Interviewer: The target is the outer-membrane lipoprotein LolB from Pseudomonadota.

Target sequence: MTLLRHLIGIGMLGILLAGCGNQSTKPDLPARPARESISRFALDGRMAISQAGRSNTLRISWEHTPASDLIGFASPLGNQLAELQRDAQGARWTSADGERREAGSADQLMARLTETPVPLDSLALWVLGRIGSQAEVIQRDPFGRLLIAVEQAWTVRITSYENDSVNALPATLEAERPGLRVKLAIEAWQP

Starting minibinder: DDDEVERLLRRFFERGGFRLILFRTGNQWRAIAWFRAPDGNWFALSLRLRRTPDGRIVLESSKVSSDPDDEDAERIAEPIVAAFRRELERLQ

Here is the predicted structure of the unmutated complex.
Amino acid sequence: MTLLRHLIGIGMLGILLAGCGNQSTKPDLPARPARESISRFALDGRMAISQAGRSNTLRISWEHTPASDLIGFASPLGNQLAELQRDAQGARWTSADGERREAGSADQLMARLTETPVPLDSLALWVLGRIGSQAEVIQRDPFGRLLIAVEQAWTVRITSYENDSVNALPATLEAERPGLRVKLAIEAWQP
Amino acid sequence: DDDEVERLLRRFFERGGFRLILFRTGNQWRAIAWFRAPDGNWFALSLRLRRTPDGRIVLESSKVSSDPDDEDAERIAEPIVAAFRRELERLQ
Repeated sequence: MTLLRHLIGIGMLGILLAGCGNQSTKPDLPARPARESISRFALDGRMAISQAGRSNTLRISWEHTPASDLIGFASPLGNQLAELQRDAQGARWTSADGERREAGSADQLMARLTETPVPLDSLALWVLGRIGSQAEVIQRDPFGRLLIAVEQAWTVRITSYENDSVNALPATLEAERPGLRVKLAIEAWQP
Repeated sequence: DDDEVERLLRRFFERGGFRLILFRTGNQWRAIAWFRAPDGNWFALSLRLRRTPDGRIVLESSKVSSDPDDEDAERIAEPIVAAFRRELERLQ
């Protein structure tokens, strides 16, 4: 009884340790649906914005549905800085110090906040490894997944996917225009 | 000379005030040239070039995008594409 229990415990531990020592890939993730079928998501990650020789890093949380967006921005240490909300009525920005900005659309609001806003509707596709119908694909990987595209005068690069599955979601991506680069590192997806 | 394709693209677009990025895969070149309209909107012109077996360089396609989307983007880019096509033919 005791020896068999120890042998089973050693075997289970040995199985866990018998991986190639240093796994070069992430643990198994849940099977994902086709990226084209995803209409709602939540993500957490880090965003780096480089403009005019300056670079700022933020933590980002994003809840997206066909009808709404809620985007939270925080400092690298996790302090809430601002929130962007979008729905059928328009878009609203609220900063941690109580400043509020509003516009009829998220793009109009982002234009008031930066000189070269990333288009939010396009970004919602890009984070899924998707592009709009008028985008141009420059390169796909051997699995047929997007690597480089041009959309709305942005160059979009998916710099890594979470694993080698054809339905894997992006883990890192960049959007670039002369004088502006936005990098997004996605740390968690829901679903 | 494959370097000649890159030199032509840079000479035409960069001297014309465009910011240019190039990608190459084998006998194909992809060029993305950015410009701004007078109203400040960004446009990106994407070109695909290929070397044929007889050594000629052909412009296989051109595509334009803008931010925001502009229904006239193709018409706005057309003079630029036409001028580039003339330069490409002149050098061959």

Designer: All structures and binding outcomes here are computed, not measured.

Interviewer: What happens with three binder edits, F to M at position 23, A to I at position 44 and S to D at position 65?

Designer: The calculation strongly disfavors them, so the starting design remains the reference. There, F23 lies against the target's I138, I148 and R157, while A44 and S65 meet its A153, the serine through a hydrogen bond to the backbone. The variant has no reliable pose, and the edits' effects cannot be separated.

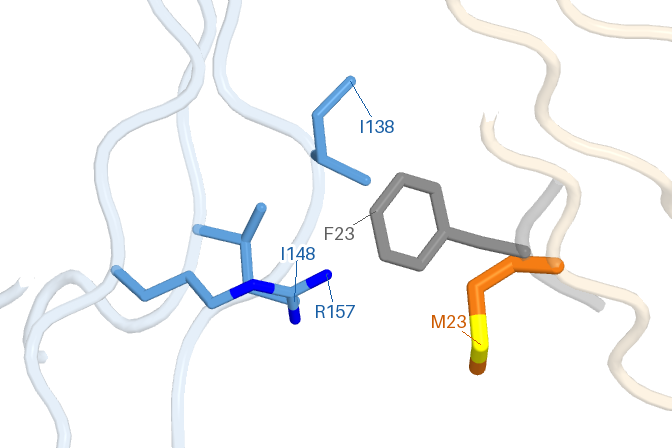
F to M at position 23, overlaid on the reference pose, with the old side chain gray, the new orange, and target I138, I148 and R157 blue. Here and below, any dashes link polar atoms that lie close in one sampled model; the text follows the consensus of the predictions, so the two can differ.

Interviewer: And T to N at position 25 with D to F at position 67?

Designer: The modelled interface improves, making this the reference. In a binder loop, position 67 trades a salt bridge with target R177 for contact with D107, P117, V118 and P119. That largely nonpolar patch plausibly suits an aromatic ring. Binder D69 also gains a hydrogen bond to target Q152. Position 25 makes no steady contact in either design, though its contribution is not isolated.

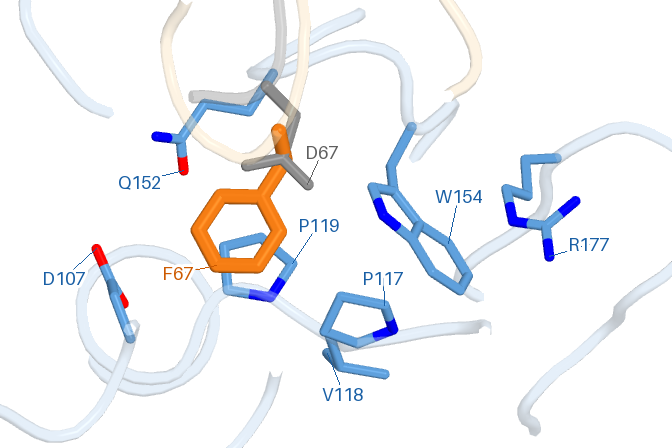
D to F at position 67, with target D107, P117, V118, P119, Q152 and R177.

Interviewer: What about F to W at position 23 and A to L at position 44?

Designer: The predicted effect is strongly negative, and the binder cannot be placed with confidence. Both edits enlarge residues already touching the target, F23 at I138 and I148, and A44 at A153. Crowding at 44 could explain the earlier isoleucine variant too, but both variants also change 23.

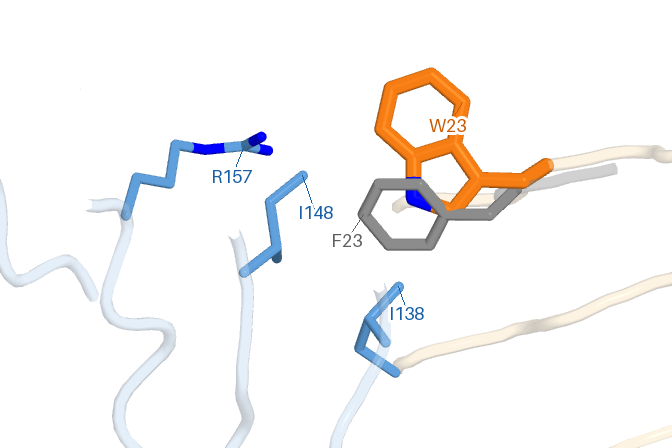
F to W at position 23, overlaid on the reference pose beside target I138, I148 and R157.

Interviewer: How does R to H at position 30 fare?

Designer: It is favored by the calculation and carried forward. Histidine stays against target I138 but gives up arginine's salt bridge to E136 and hydrogen bond to the V137 backbone. Meanwhile, binder R48 and K63 gain hydrogen bonds to the target backbone at V137 and A135, perhaps because the shorter side chain leaves them room.

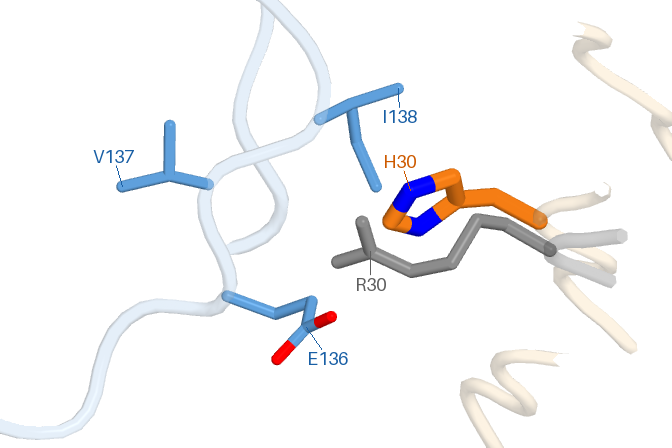
R to H at position 30, with target E136, V137 and I138.

Interviewer: On the same strand, W to Y at position 34?

Designer: The predicted effect is positive, and Y34 joins the reference. Tryptophan hydrogen-bonds to the target backbone at A153. Tyrosine keeps that bond and the contact with P178, adding hydrogen bonds to T155 and the E176 backbone. A smaller ring bearing a hydroxyl seems to suit these polar groups.

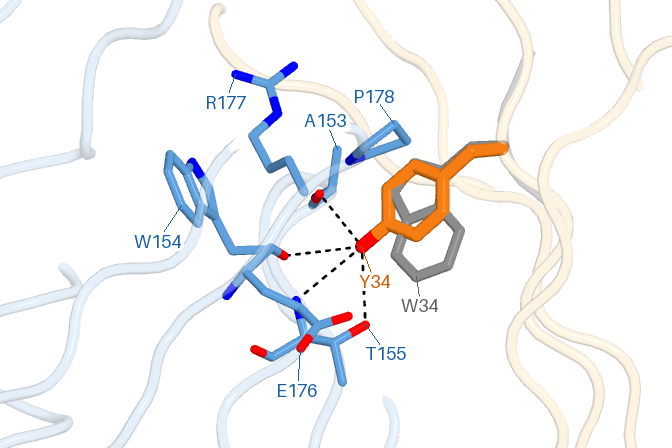
W to Y at position 34, with target A153, T155, E176, R177 and P178.

Interviewer: What does S to A at position 66 do?

Designer: The prediction is essentially unchanged, so the reference stands. Either loop residue only grazes target Q152 and A153, suggesting the hydroxyl contributes little.

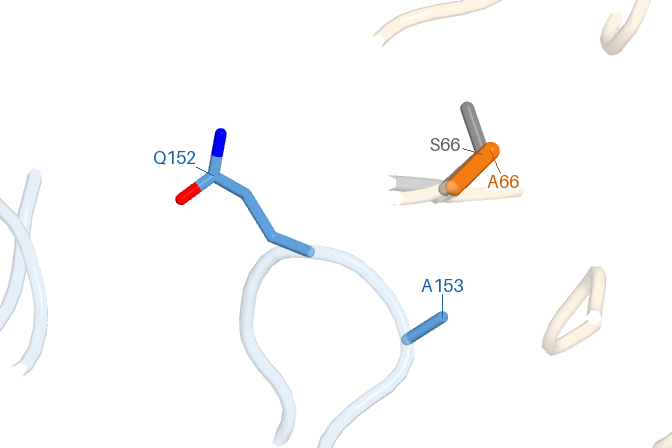
S to A at position 66, with target Q152 and A153.

Interviewer: And F to V at position 43, D to E at position 72 and A to G at position 73?

Designer: The modelled interface deteriorates sharply, leaving no dependable pose. In the reference, F43 just brushes target A153, and the two helix residues have no steady target contact. Contacts don't explain this, though the binder's own fold may be disturbed.

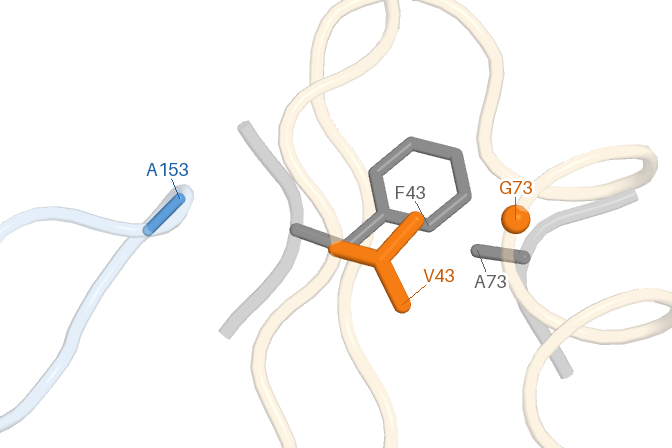
F to V at position 43 and A to G at position 73, overlaid on the reference pose with target A153.

Interviewer: What comes of R to P at position 19?

Designer: The calculation disfavors it, and R19 stays. Arginine rests against target P178, whereas proline loses that contact and binder F18 picks it up. Binder K63 also loses its bond to target A135. Proline lacks a backbone amide hydrogen and may distort this strand.

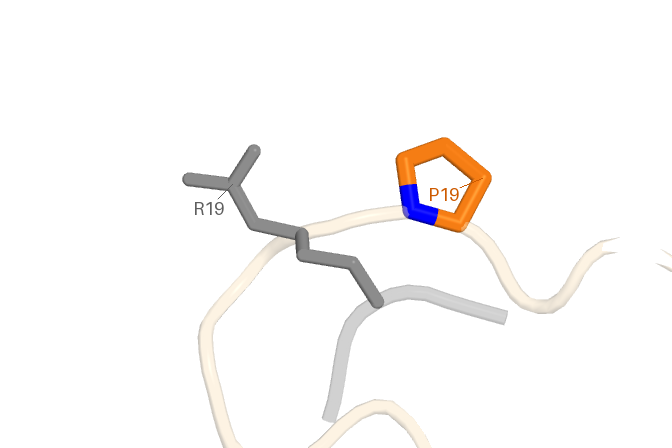
R to P at position 19, with the old binder overlaid on the new pose and no target residue close enough to draw.

Interviewer: How about I to Q at position 21, Q to V at position 28 and L to F at position 91?

Designer: The modelled interface improves, and all three enter the reference. Isoleucine merely touches target E176, while glutamine's amide hydrogen-bonds to both E176 and T155. Binder H30 gains a bond to target E136, although Y34 and R48 lose theirs to the target backbone at A153 and V137. Positions 28 and 91 have no steady target contact, so Q21 is the likeliest contributor, but it is not tested alone.

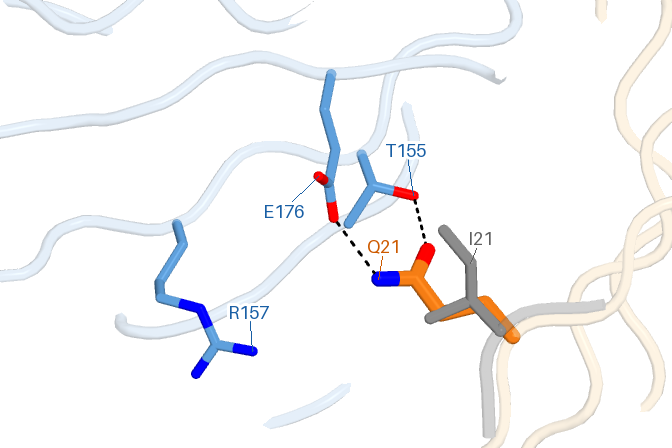
I to Q at position 21, with target T155, R157 and E176.

Interviewer: And S to V at position 46?

Designer: The predicted effect is neutral, so serine stays. Valine keeps the contact with target E136 and reaches V150, but binder H30 and K63 lose hydrogen bonds, which may offset the gain.

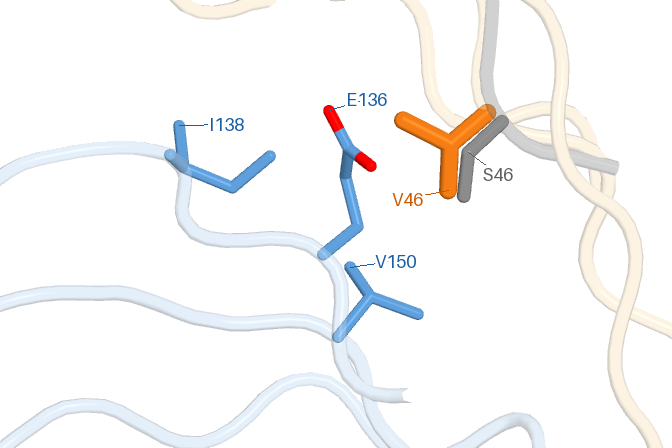
S to V at position 46, with target E136, I138 and V150.

Interviewer: What if S to V at position 46 comes with R to K at position 48?

Designer: The calculation has no clear preference, and neither edit is kept. Valine again reaches target V150, while lysine scarcely meets E136, arginine's salt-bridge partner. That bridge appears dispensable in this combination.

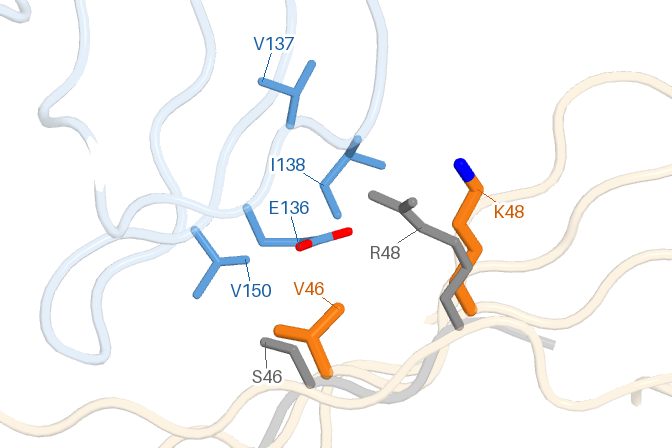
S to V at position 46 and R to K at position 48, with target E136, V137, I138 and V150.

Interviewer: What about G to L at position 16, S to A at position 66 and L to F at position 88?

Designer: The modelled interface holds level, leaving the reference in place. Helix positions 16 and 88 have no lasting target contact before or after, and 66 still only skims target Q152 and A153.

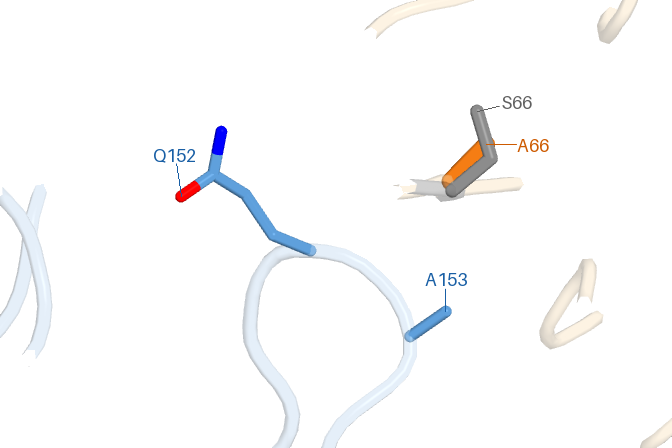
S to A at position 66 in this variant, with target Q152 and A153.

Interviewer: And D to L at position 39?

Designer: The prediction hardly moves, and D39 remains. Neither the charged nor the nonpolar side chain steadily engages the target from this loop.

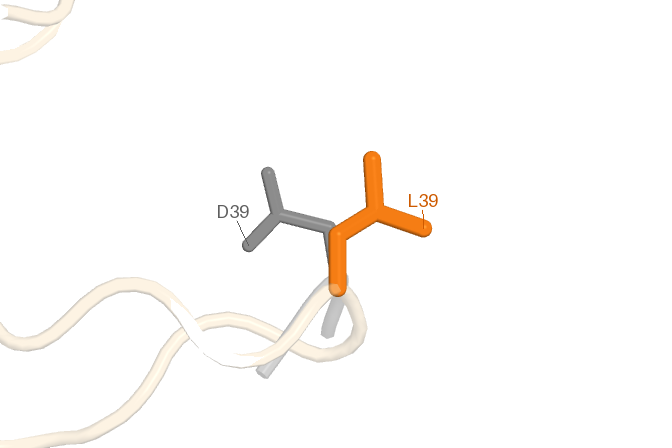
D to L at position 39, with no target residue near enough to show.

Interviewer: What does A to G at position 73 do alone?

Designer: Its predicted effect is neutral, and it is not kept. Neither residue holds a target contact. This suggests the earlier sharp loss involving G73 stems from V43, E72 or the combination, although the reference has since changed.

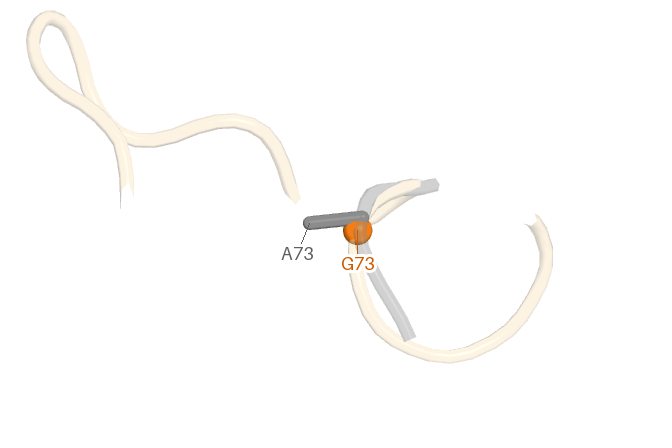
A to G at position 73, with no target residue within drawing range.

Interviewer: How do I to V at position 32, S to V at position 46 and L to V at position 47 fare?

Designer: They are neither favored nor disfavored by the calculation, so the reference holds. The shortened residue 32 still meets target V150, V46 joins it, and 47 has no steady target contact either way. As in the other V46 variants, binder H30 loses its bond to target E136.

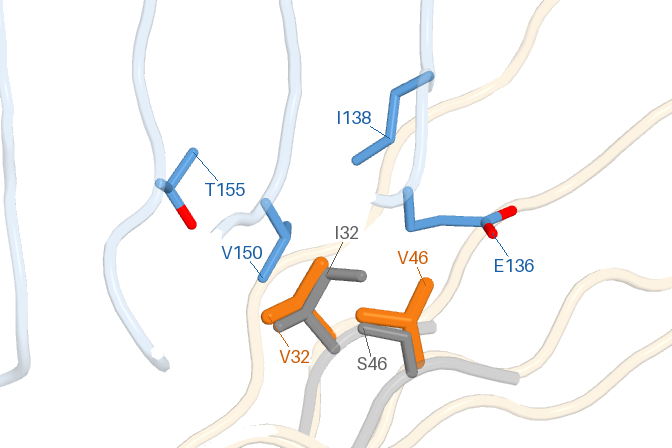
I to V at position 32 and S to V at position 46, with target E136, I138, V150 and T155.

Interviewer: And S to W at position 46 with S to I at position 65?

Designer: The predicted effect is severely negative, with no trustworthy pose. The reference's serines sit against the target, S46 at E136 and S65 at Q152 and A153. Bulky replacements may not fit, though valine is tolerated at 46, and either edit could be responsible.

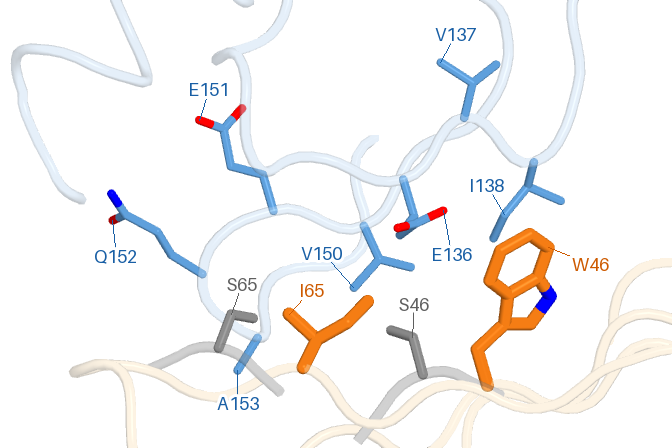
S to W at position 46 and S to I at position 65, overlaid on the reference pose near target E136, V150, Q152 and A153.

Interviewer: What about Q to L at position 21, H to F at position 30 and Y to W at position 34?

Designer: The modelled interface deteriorates, and the variant is dropped. Leucine loses glutamine's hydrogen bonds to target T155 and E176. Phenylalanine still touches I138 but cannot bond to E136, and tryptophan bonds to the A153 backbone instead of T155. Together, the lost polar contacts probably account for the decline.

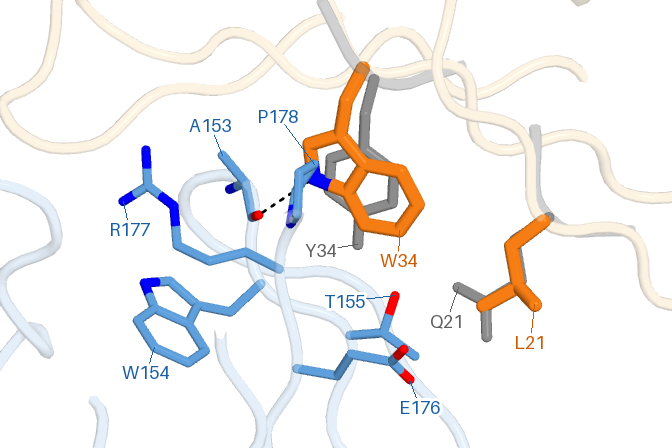
Q to L at position 21 and Y to W at position 34, with target A153, T155, E176, R177 and P178.

Interviewer: And F to Y at position 67?

Designer: The calculation puts it about level, so F67 stays. Tyrosine keeps the ring's contacts and adds a hydrogen bond to target D107, while binder H30 loses its bond to E136. The ring seems to be what matters.

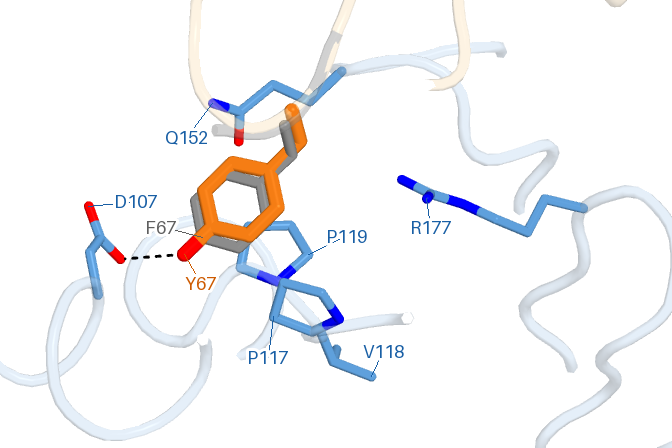
F to Y at position 67, with target D107, P117, V118, P119, Q152 and R177.

Interviewer: Which design is best overall?

Designer: The reference carrying Q21, N25, V28, H30, Y34, F67 and F91. The calculation strongly favors it over the start, and its interface is predicted with confidence.

Final sequence: DDDEVERLLRRFFERGGFRLQLFRNGNVWHAIAYFRAPDGNWFALSLRLRRTPDGRIVLESSKVSSFPDDEDAERIAEPIVAAFRRELERFQ

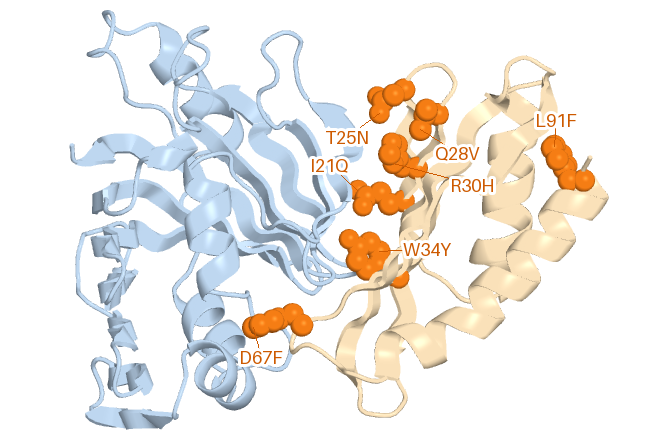
The final complex, with the target pale blue, the binder pale orange and side chains differing from the start as orange spheres.

Interviewer: What does this target want from a binder?

Designer: The predictions favor an aromatic ring at binder position 67 against the target's P117, V118 and P119, and hydrogen-bonding side chains, Q21 and Y34, around its T155 and E176. They prefer histidine to arginine at 30, beside target E136, where binder R48 and K63 form salt bridges.

The best model also keeps nonpolar contacts from F23 to target I138 and I148, from I32 to V150, and from the never-edited W42 to R177 and P178. Small residues at 44 and 65 appear to suit target A153, though that evidence comes from combined edits.

The predictions argue against proline at 19 and, less directly, against tryptophan at 46 or replacing F23 or F43. Extra contacts from V46 or Y67 bring no clear predicted gain.